Side-chain replacements in a minibinder for a bacterial Hfq-related protein

The target was a bacterial Hfq-related domain-containing protein.

Target sequence: MITSQQGGKSARAPEQTFEEARYLKQLIESATPVRVKMADGEEVAGVIEYYDQSFIRLTRKGEPNLFIFKHDIKYLQEDK

Starting binder sequence: GYRPRRVLFNFEGRMYVIDLAEAEDGSPLILTVTNEKGKELVSVEVEGEEVEVIRAKIPKKDYEKLAKLLNEILRELGINAEVVVKQ

Co-folded model of the target and the binder:
């Protein structure tokens, strides 16, 4: 048996990635601020309180909390 | 070490997660797109290398639309990378 291991090149991470539910749960548990870019171009910021299959509940300090339908989201990222 | 970024985006009514892994100097970029139940592997390399959508659970006719959306998101995030559809 001949071992032909290539150091470095074989260190690629496993194909584990985040999926929607796991990522949303992490954001909720850590109370990570997020920015949500809406399909109409508007952007809102807040913390995700909970979600279901159709929407996300976004809490905002000093402003009304929002229900954001997922189909109205263009993209969502962590707020730096 | 890597500086991973995660973005949740909507493509034609389905939510996907982008995992972006950049070297600290900003190149090369590895982009992985994962749907709600599985994973899709897309590799993006800046300058001259084609990127192929490897595990898309979308019709092949929509690959150009997906690449266009991903490139819009990357540009808005200030990431210097381009996704292209491999023939």
């Amino acid at each position: 048996m001949i071992t032909s291991q290539q150091g470095g090149k074989s260190a690629r991470a496993p194909e584990q990635t985040f999926e929607e539910a796991r990522y949303l749960k992490q954001l909720i548990e850590s109370a990570t601020p997020v920015r949500v870019k809406m399909a109409d171009g508007e952007e809102v910021a807040g913390v995700i309180e909970y979600y279901d299959q159709s929407f996300i509940r976004l809490t905002r300090k000093g402003e009304p909390n929002l229900f954001i339908f997922k189909h109205d989201i263009k993209y969502l990222q962590e707020d730096k | 070490g890597y500086r991973p970024r995660r973005v949740l985006f909507n493509f034609e009514g389905r939510m996907y997660v982008i995992d972006l892994a950049e070297a600290e100097d900003g190149s090369p970029l590895i982009l992985t797109v994962t749907n709600e139940k599985g994973k899709e592997l897309v590799s993006v390399e800046v300058e001259g290398e084609e990127v192929e959508v490897i595990r898309a659970k979308i019709p092949k006719k929509d690959y150009e639309k997906l690449a266009k959306l991903l490139n819009e998101i990357l540009r808005e995030l200030g990431i210097n990378a381009e996704v292209v559809v491999k023939q």

All the structures and binding effects described here were inferred by computation, and none was measured.

1. For N35A/E76K in the binder, the computation gave essentially unaltered binding, so the starting design stayed. Helix residue E76 had formed a salt bridge with target K37 and hydrogen-bonded to target Y75. In a shifted pose, lysine paired with target E43 instead and lay against Y75 and Q77. Loop residue 35, previously just grazing target E19, now met T17 and made backbone hydrogen bonds with F18 and E19. Gains and losses may have cancelled.

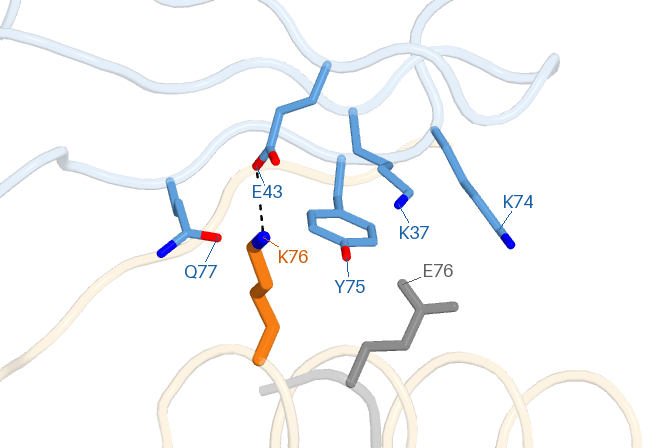
E76K near target K37, E43, Y75 and Q77, with the old side chain gray, the new one orange and target residues blue. In every panel, a dashed line is a polar contact in that particular model; the text counts only contacts that most of the models share.

2. With V7D/K39R, the binder was predicted to bind far worse, and both replacements were dropped. V7, in the first strand, had rested against target Y75, while loop residue K39 had no lasting contact. The variant could not be placed reliably, so its contacts were unknown. Burying a charge against an aromatic ring was a plausible cost, although the replacements were not separated.

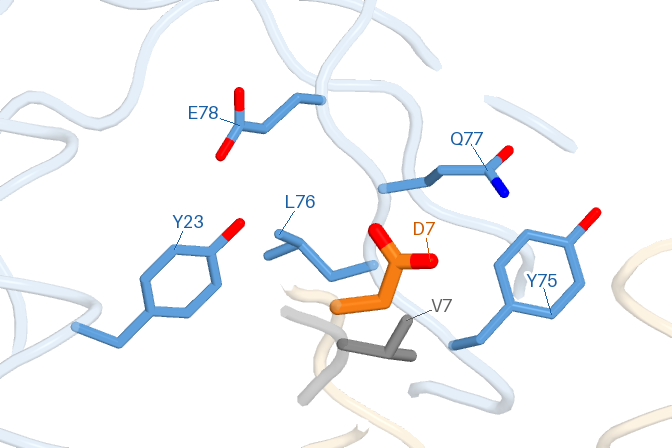
V7D with target Y23, Y75, L76 and Q77.

3. Between the best design so far and N10L/K39I, the predicted advantage lay with the former. N10, in the first strand, had hydrogen-bonded to the backbone of target K70, H71 and I73. Leucine touched those residues and kept the main-chain pairing with K74, but its side chain could not donate hydrogen bonds, a likely penalty. The binder moved and its L8 left target E20. Position 39 still had no regular partner.

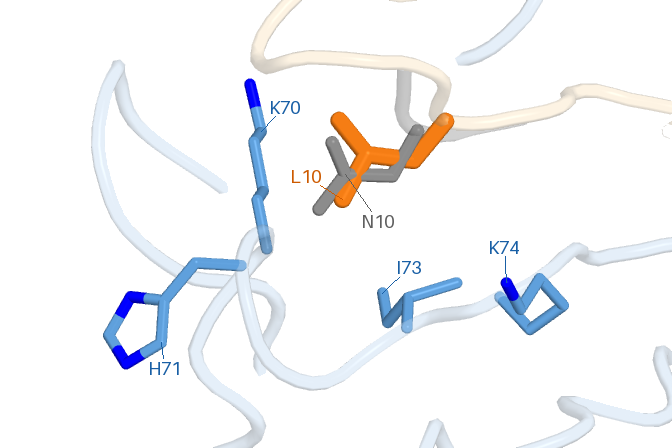
N10L with target K70, H71, I73 and K74.

4. I'd call D19F/E76V a loser for predicted binding, and it was set aside. Valine lay against target K74 and Y75 but gave up glutamate's salt bridge to K37 and hydrogen bond to Y75. In the second strand, D19 had brushed target F18, whereas phenylalanine found no stable contact. The pose changed too, and binder I73 left Y75. The added hydrophobic surface apparently did not repay these losses.

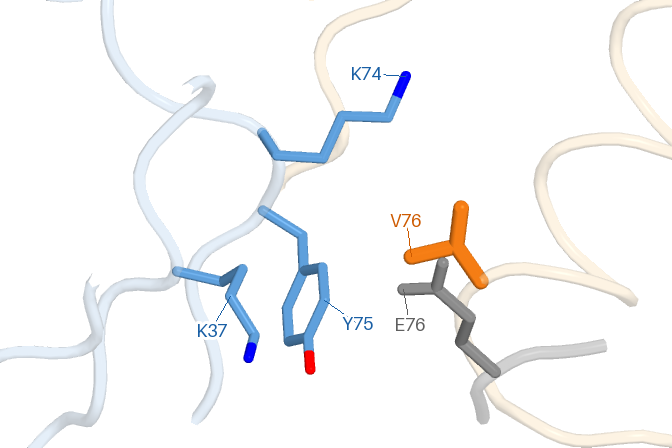
E76V with target K37, K74 and Y75.

5. Next came I30Q/L69R, which lowered the computed affinity and was not kept. I30 in the third strand and L69 in the helix had only skimmed target R12 and K74, respectively, and neither new residue engaged the target. Binder L77 even gained contact with target Y75. The contacts offered little explanation, though removing hydrophobic side chains might have disturbed the binder's own fold.

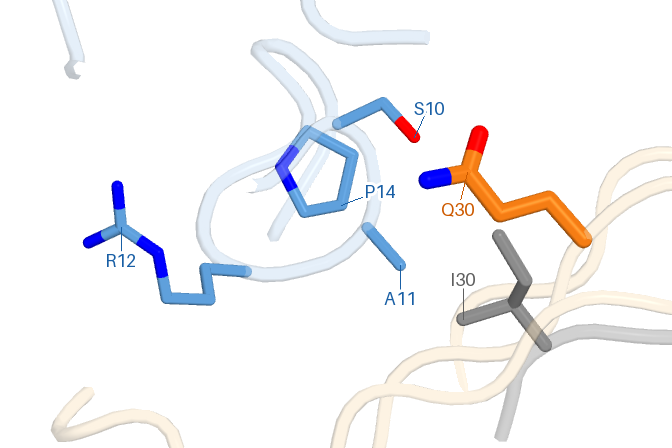
I30Q with target S10, A11, R12 and P14.

6. The calculation for N10F gave weaker binding, so asparagine stayed. The ring lay against target K70 and I73, but the hydrogen bonds at this position disappeared, including the main-chain pairing with K74. As the binder shifted, its R6 also lost a backbone hydrogen bond to target Y23. This replacement stood alone and, like the leucine design, suggested that nonpolar bulk was a poor substitute for asparagine's amide.

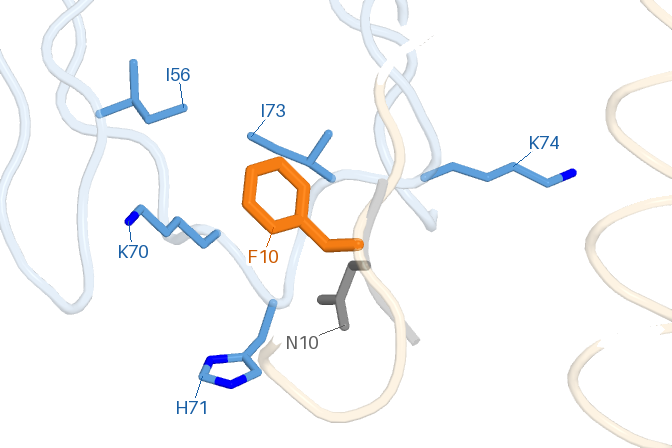
N10F with target I56, K70, H71, I73 and K74.

7. When R5N/E76P was made, the binder was expected to bind much worse, and the pair was discarded. Proline kept none of E76's interactions with target K37 and Y75 and, lacking a backbone NH, may also have distorted the helix. In the first strand, position 5 lost only a glancing contact with target Q77. The pose moved, separating binder R6 from target F18.

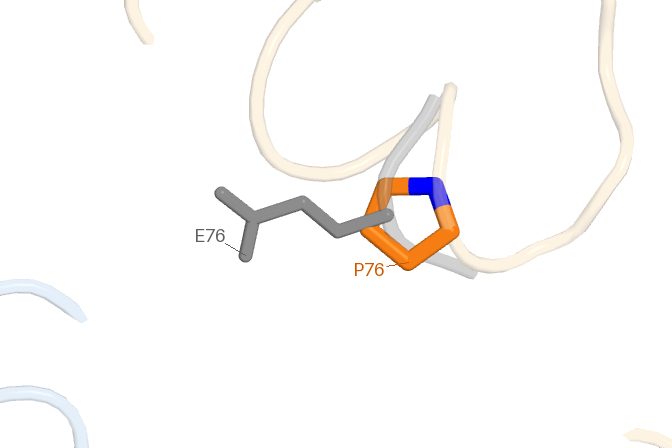
E76P, with the old binder laid onto the new pose and no target residue near enough to draw.

8. Of the best design so far and S43V/L69A, the variant was the weaker predicted binder and was left behind. S43, in the fourth strand, lost a faint contact with target R12, and helix position 69 lost one with K74. In the altered pose, binder R6 left target F18 and binder F9 left Y75. Both designs replacing L69 had now fared worse, suggesting a supporting role, though neither isolated it.

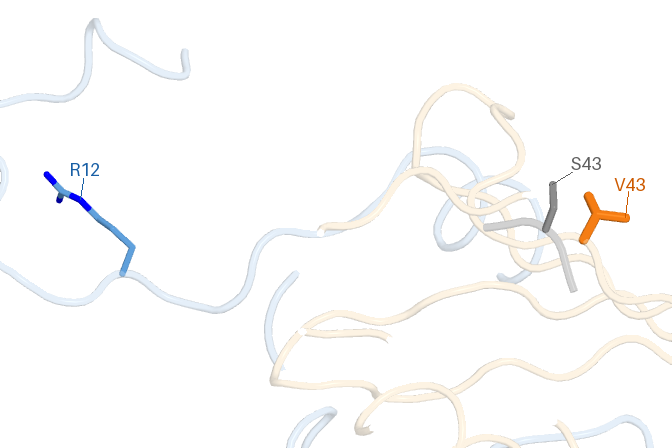
S43V with target R12.

9. I'd count P4I a winner for predicted binding, and it became the best design so far. Proline, early in the first strand, had made no consistent contact. Isoleucine reached target P14 as the pose adjusted. That nonpolar contact may have helped, as may exchanging proline for a β-branched residue well suited to a strand.

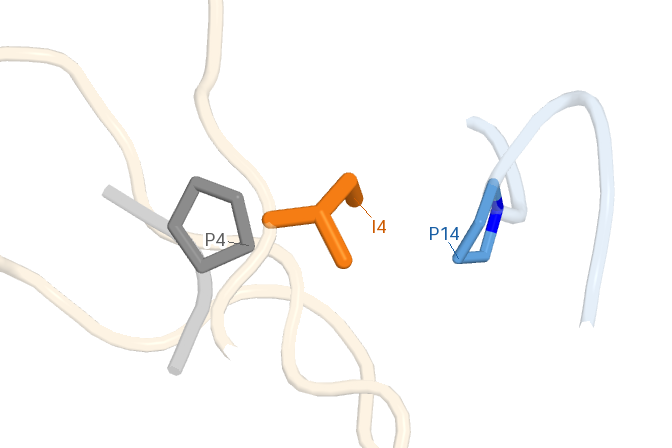
P4I with target P14.

10. With P4I in place, V42I/L77I raised the modelled affinity, and both replacements were carried forward. In the helix, L77 had by then only lightly touched target Y75 and Q77, whereas isoleucine settled against Y75. Position 42, in the fourth strand, stayed clear of the target. A closer fit to the tyrosine was plausible, but better packing within the binder could also have contributed.

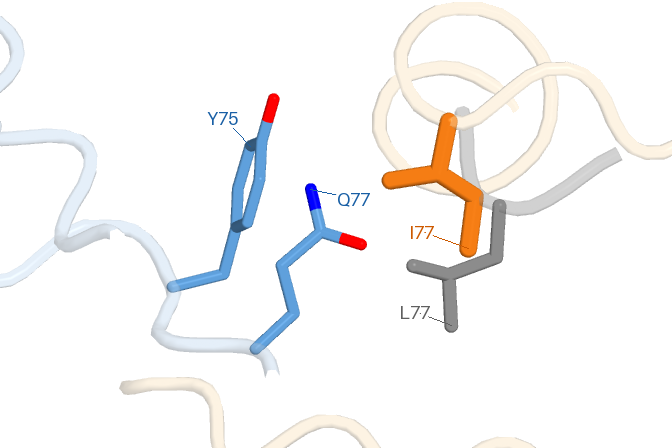
L77I with target Y75 and Q77.

11. Computed binding for I18V was weaker than for the best design so far, which kept its isoleucine. Neither side chain at this second-strand position made a lasting target contact, so the interface did not explain the result. Removing a methylene group may have loosened the binder's interior.

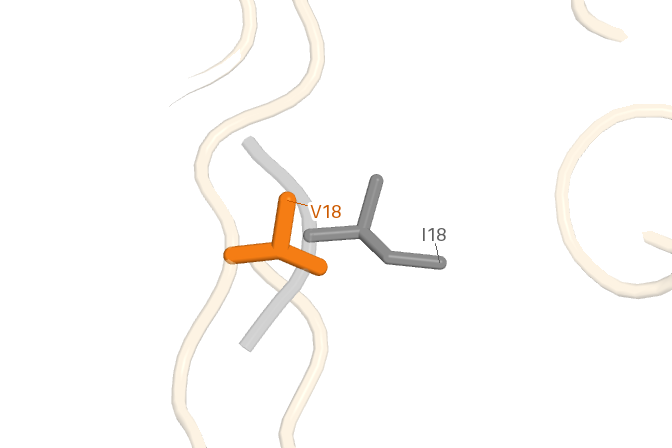
I18V, with no target residue close enough to be shown.

12. Given I30N/K39A, the binder was predicted to bind about equally well, and neither replacement was adopted. Asparagine lay against target R12, which isoleucine had only grazed, and position 39 remained uninvolved. Binder E36 was no longer near the like charge of target E20. These changes brought no evident benefit, but indicated that neither I30 nor K39 was indispensable.

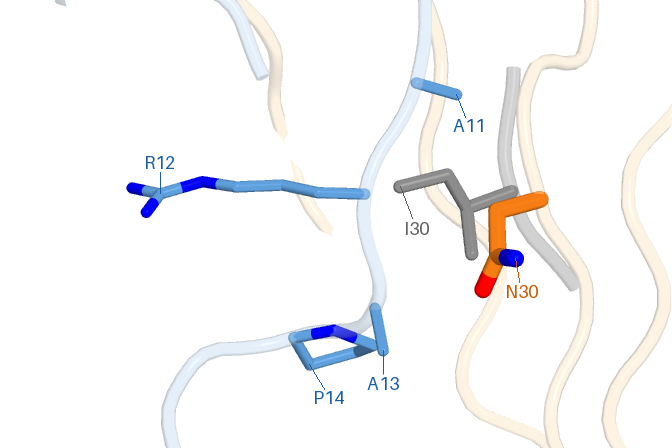
I30N with target A11, R12, A13 and P14, the old binder laid onto the new pose.

13. Set against I73L/E76K, the best design so far was by far the better predicted binder, and it stayed. Leucine preserved helix position 73's contact with target Y75. E76, however, had been bridging to target K37 and K74 and hydrogen-bonding to Y75, and lysine lost all this while bringing a positive charge near K37. Binder I77 also left Y75. In design 1, the same lysine had found target E43 and accompanied new contacts at position 35, so its cost probably depended on context.

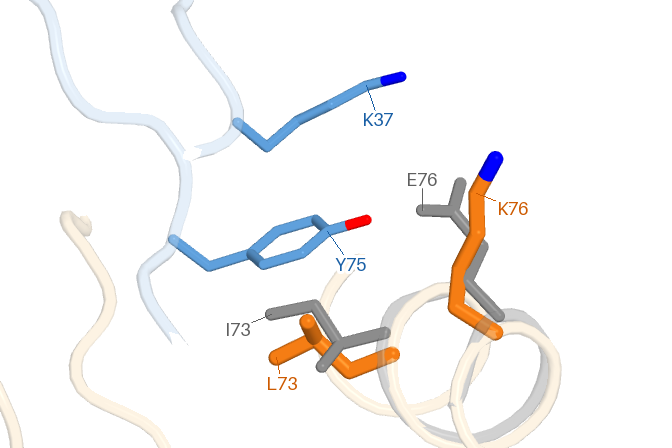
I73L/E76K with target K37 and Y75, the old binder laid onto the new pose.

14. I'd call L8A/N10T a heavy loser in predicted binding, and it was rejected. L8, in the first strand, had nestled among target E20, Y23 and L24. Alanine touched Y23 and L76 but no longer reached E20 or L24. Threonine retained hydrogen bonds to the backbone of target K70 and I73, but not H71. The pose shifted, yet both positions kept their main-chain pairing, suggesting that pairing alone was insufficient without well-fitting side chains.

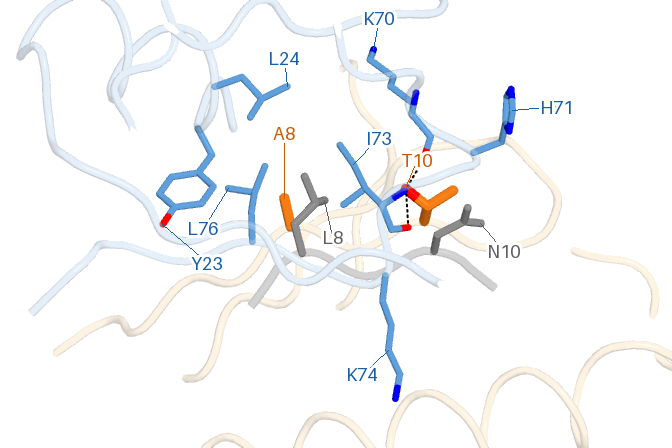
L8A/N10T with target Y23, L24, K70, H71, I73, K74 and L76.

15. Then came D19G/I73Q, which sharply lowered the expected affinity and was not retained. Glutamine still touched target Y75, but its neighbors in the helix suffered: E72 lost its salt bridge to target K74, E76 lost its bridge to K37, and I77 left Y75. Glycine merely brushed target F18, where aspartate had no stable contact. A polar residue at 73 may have unsettled the helix, or glycine may have loosened the second strand.

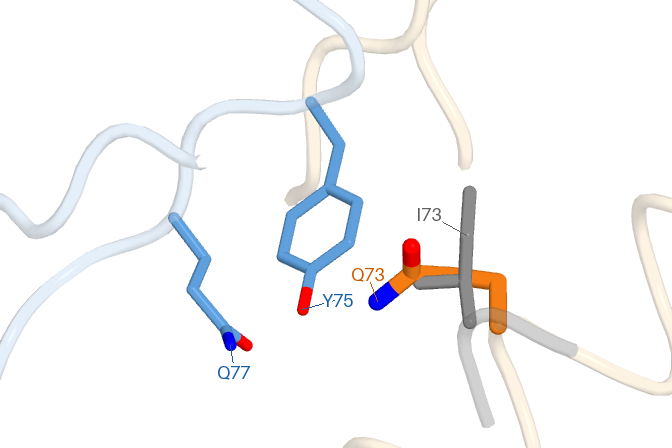
I73Q with target Y75 and Q77.

16. For D19N/V51I, the computation gave tighter binding, and both replacements were kept. Unlike aspartate, asparagine lay against target T17 and hydrogen-bonded to the backbone of F18. Binder T34 also bonded to that backbone and V17 gained target Y23, although N10 lost its bond to target I73. A neutral amide able to donate hydrogen bonds probably suited this stretch. Position 51, in the fifth strand, stayed away from the target, but an indirect contribution remained possible.

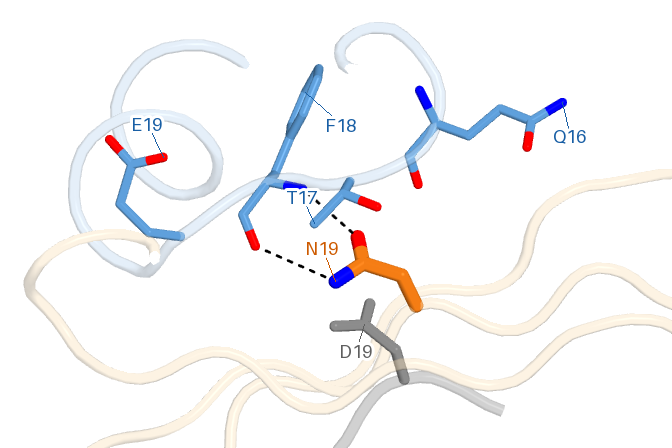
D19N with target Q16, T17, F18 and E19.

The best design overall carried P4I/D19N/V42I/V51I/L77I. It was predicted to bind far better than the starting design, and its interface was modelled with confidence.

Final binder sequence: GYRIRRVLFNFEGRMYVINLAEAEDGSPLILTVTNEKGKELISVEVEGEEIEVIRAKIPKKDYEKLAKLLNEILREIGINAEVVVKQ

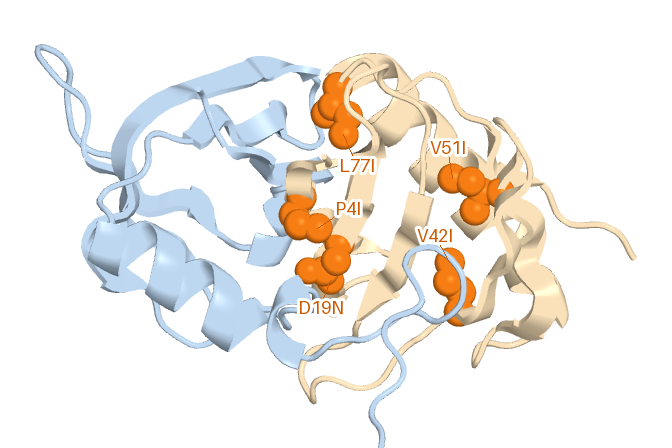
The final complex, with the target pale blue, the binder pale orange and side chains that differ from the start as orange spheres.

The predictions favored a first strand paired through binder L8 and N10 with the backbone of target L76 and K74. Position 8 seemed to need a large aliphatic side chain to reach target Y23 and L24, and position 10 a small amide that could bond to the backbone around target K70. Target Y75 was best served by the binder's hydrophobic V7, F9 and I73, with the acidic E72 and E76 alongside to meet target K74 and K37.

Along target T17 to Y23, the models favored binder R6, M15 and V17 for close contact, and N19 and T34 for hydrogen bonds to the F18 backbone. Isoleucine was preferred at binder positions 4 and 77, although in the final model I4 had no clear target contact and I77 lay against target Q77 rather than Y75.

The predictions argued most directly against an aromatic residue at binder position 10 and against trimming I18. From paired replacements, they also cautioned against charge at 7, a small residue at 8, glycine at 19, replacing L69 or I73, and giving up the acid at 76, particularly for proline.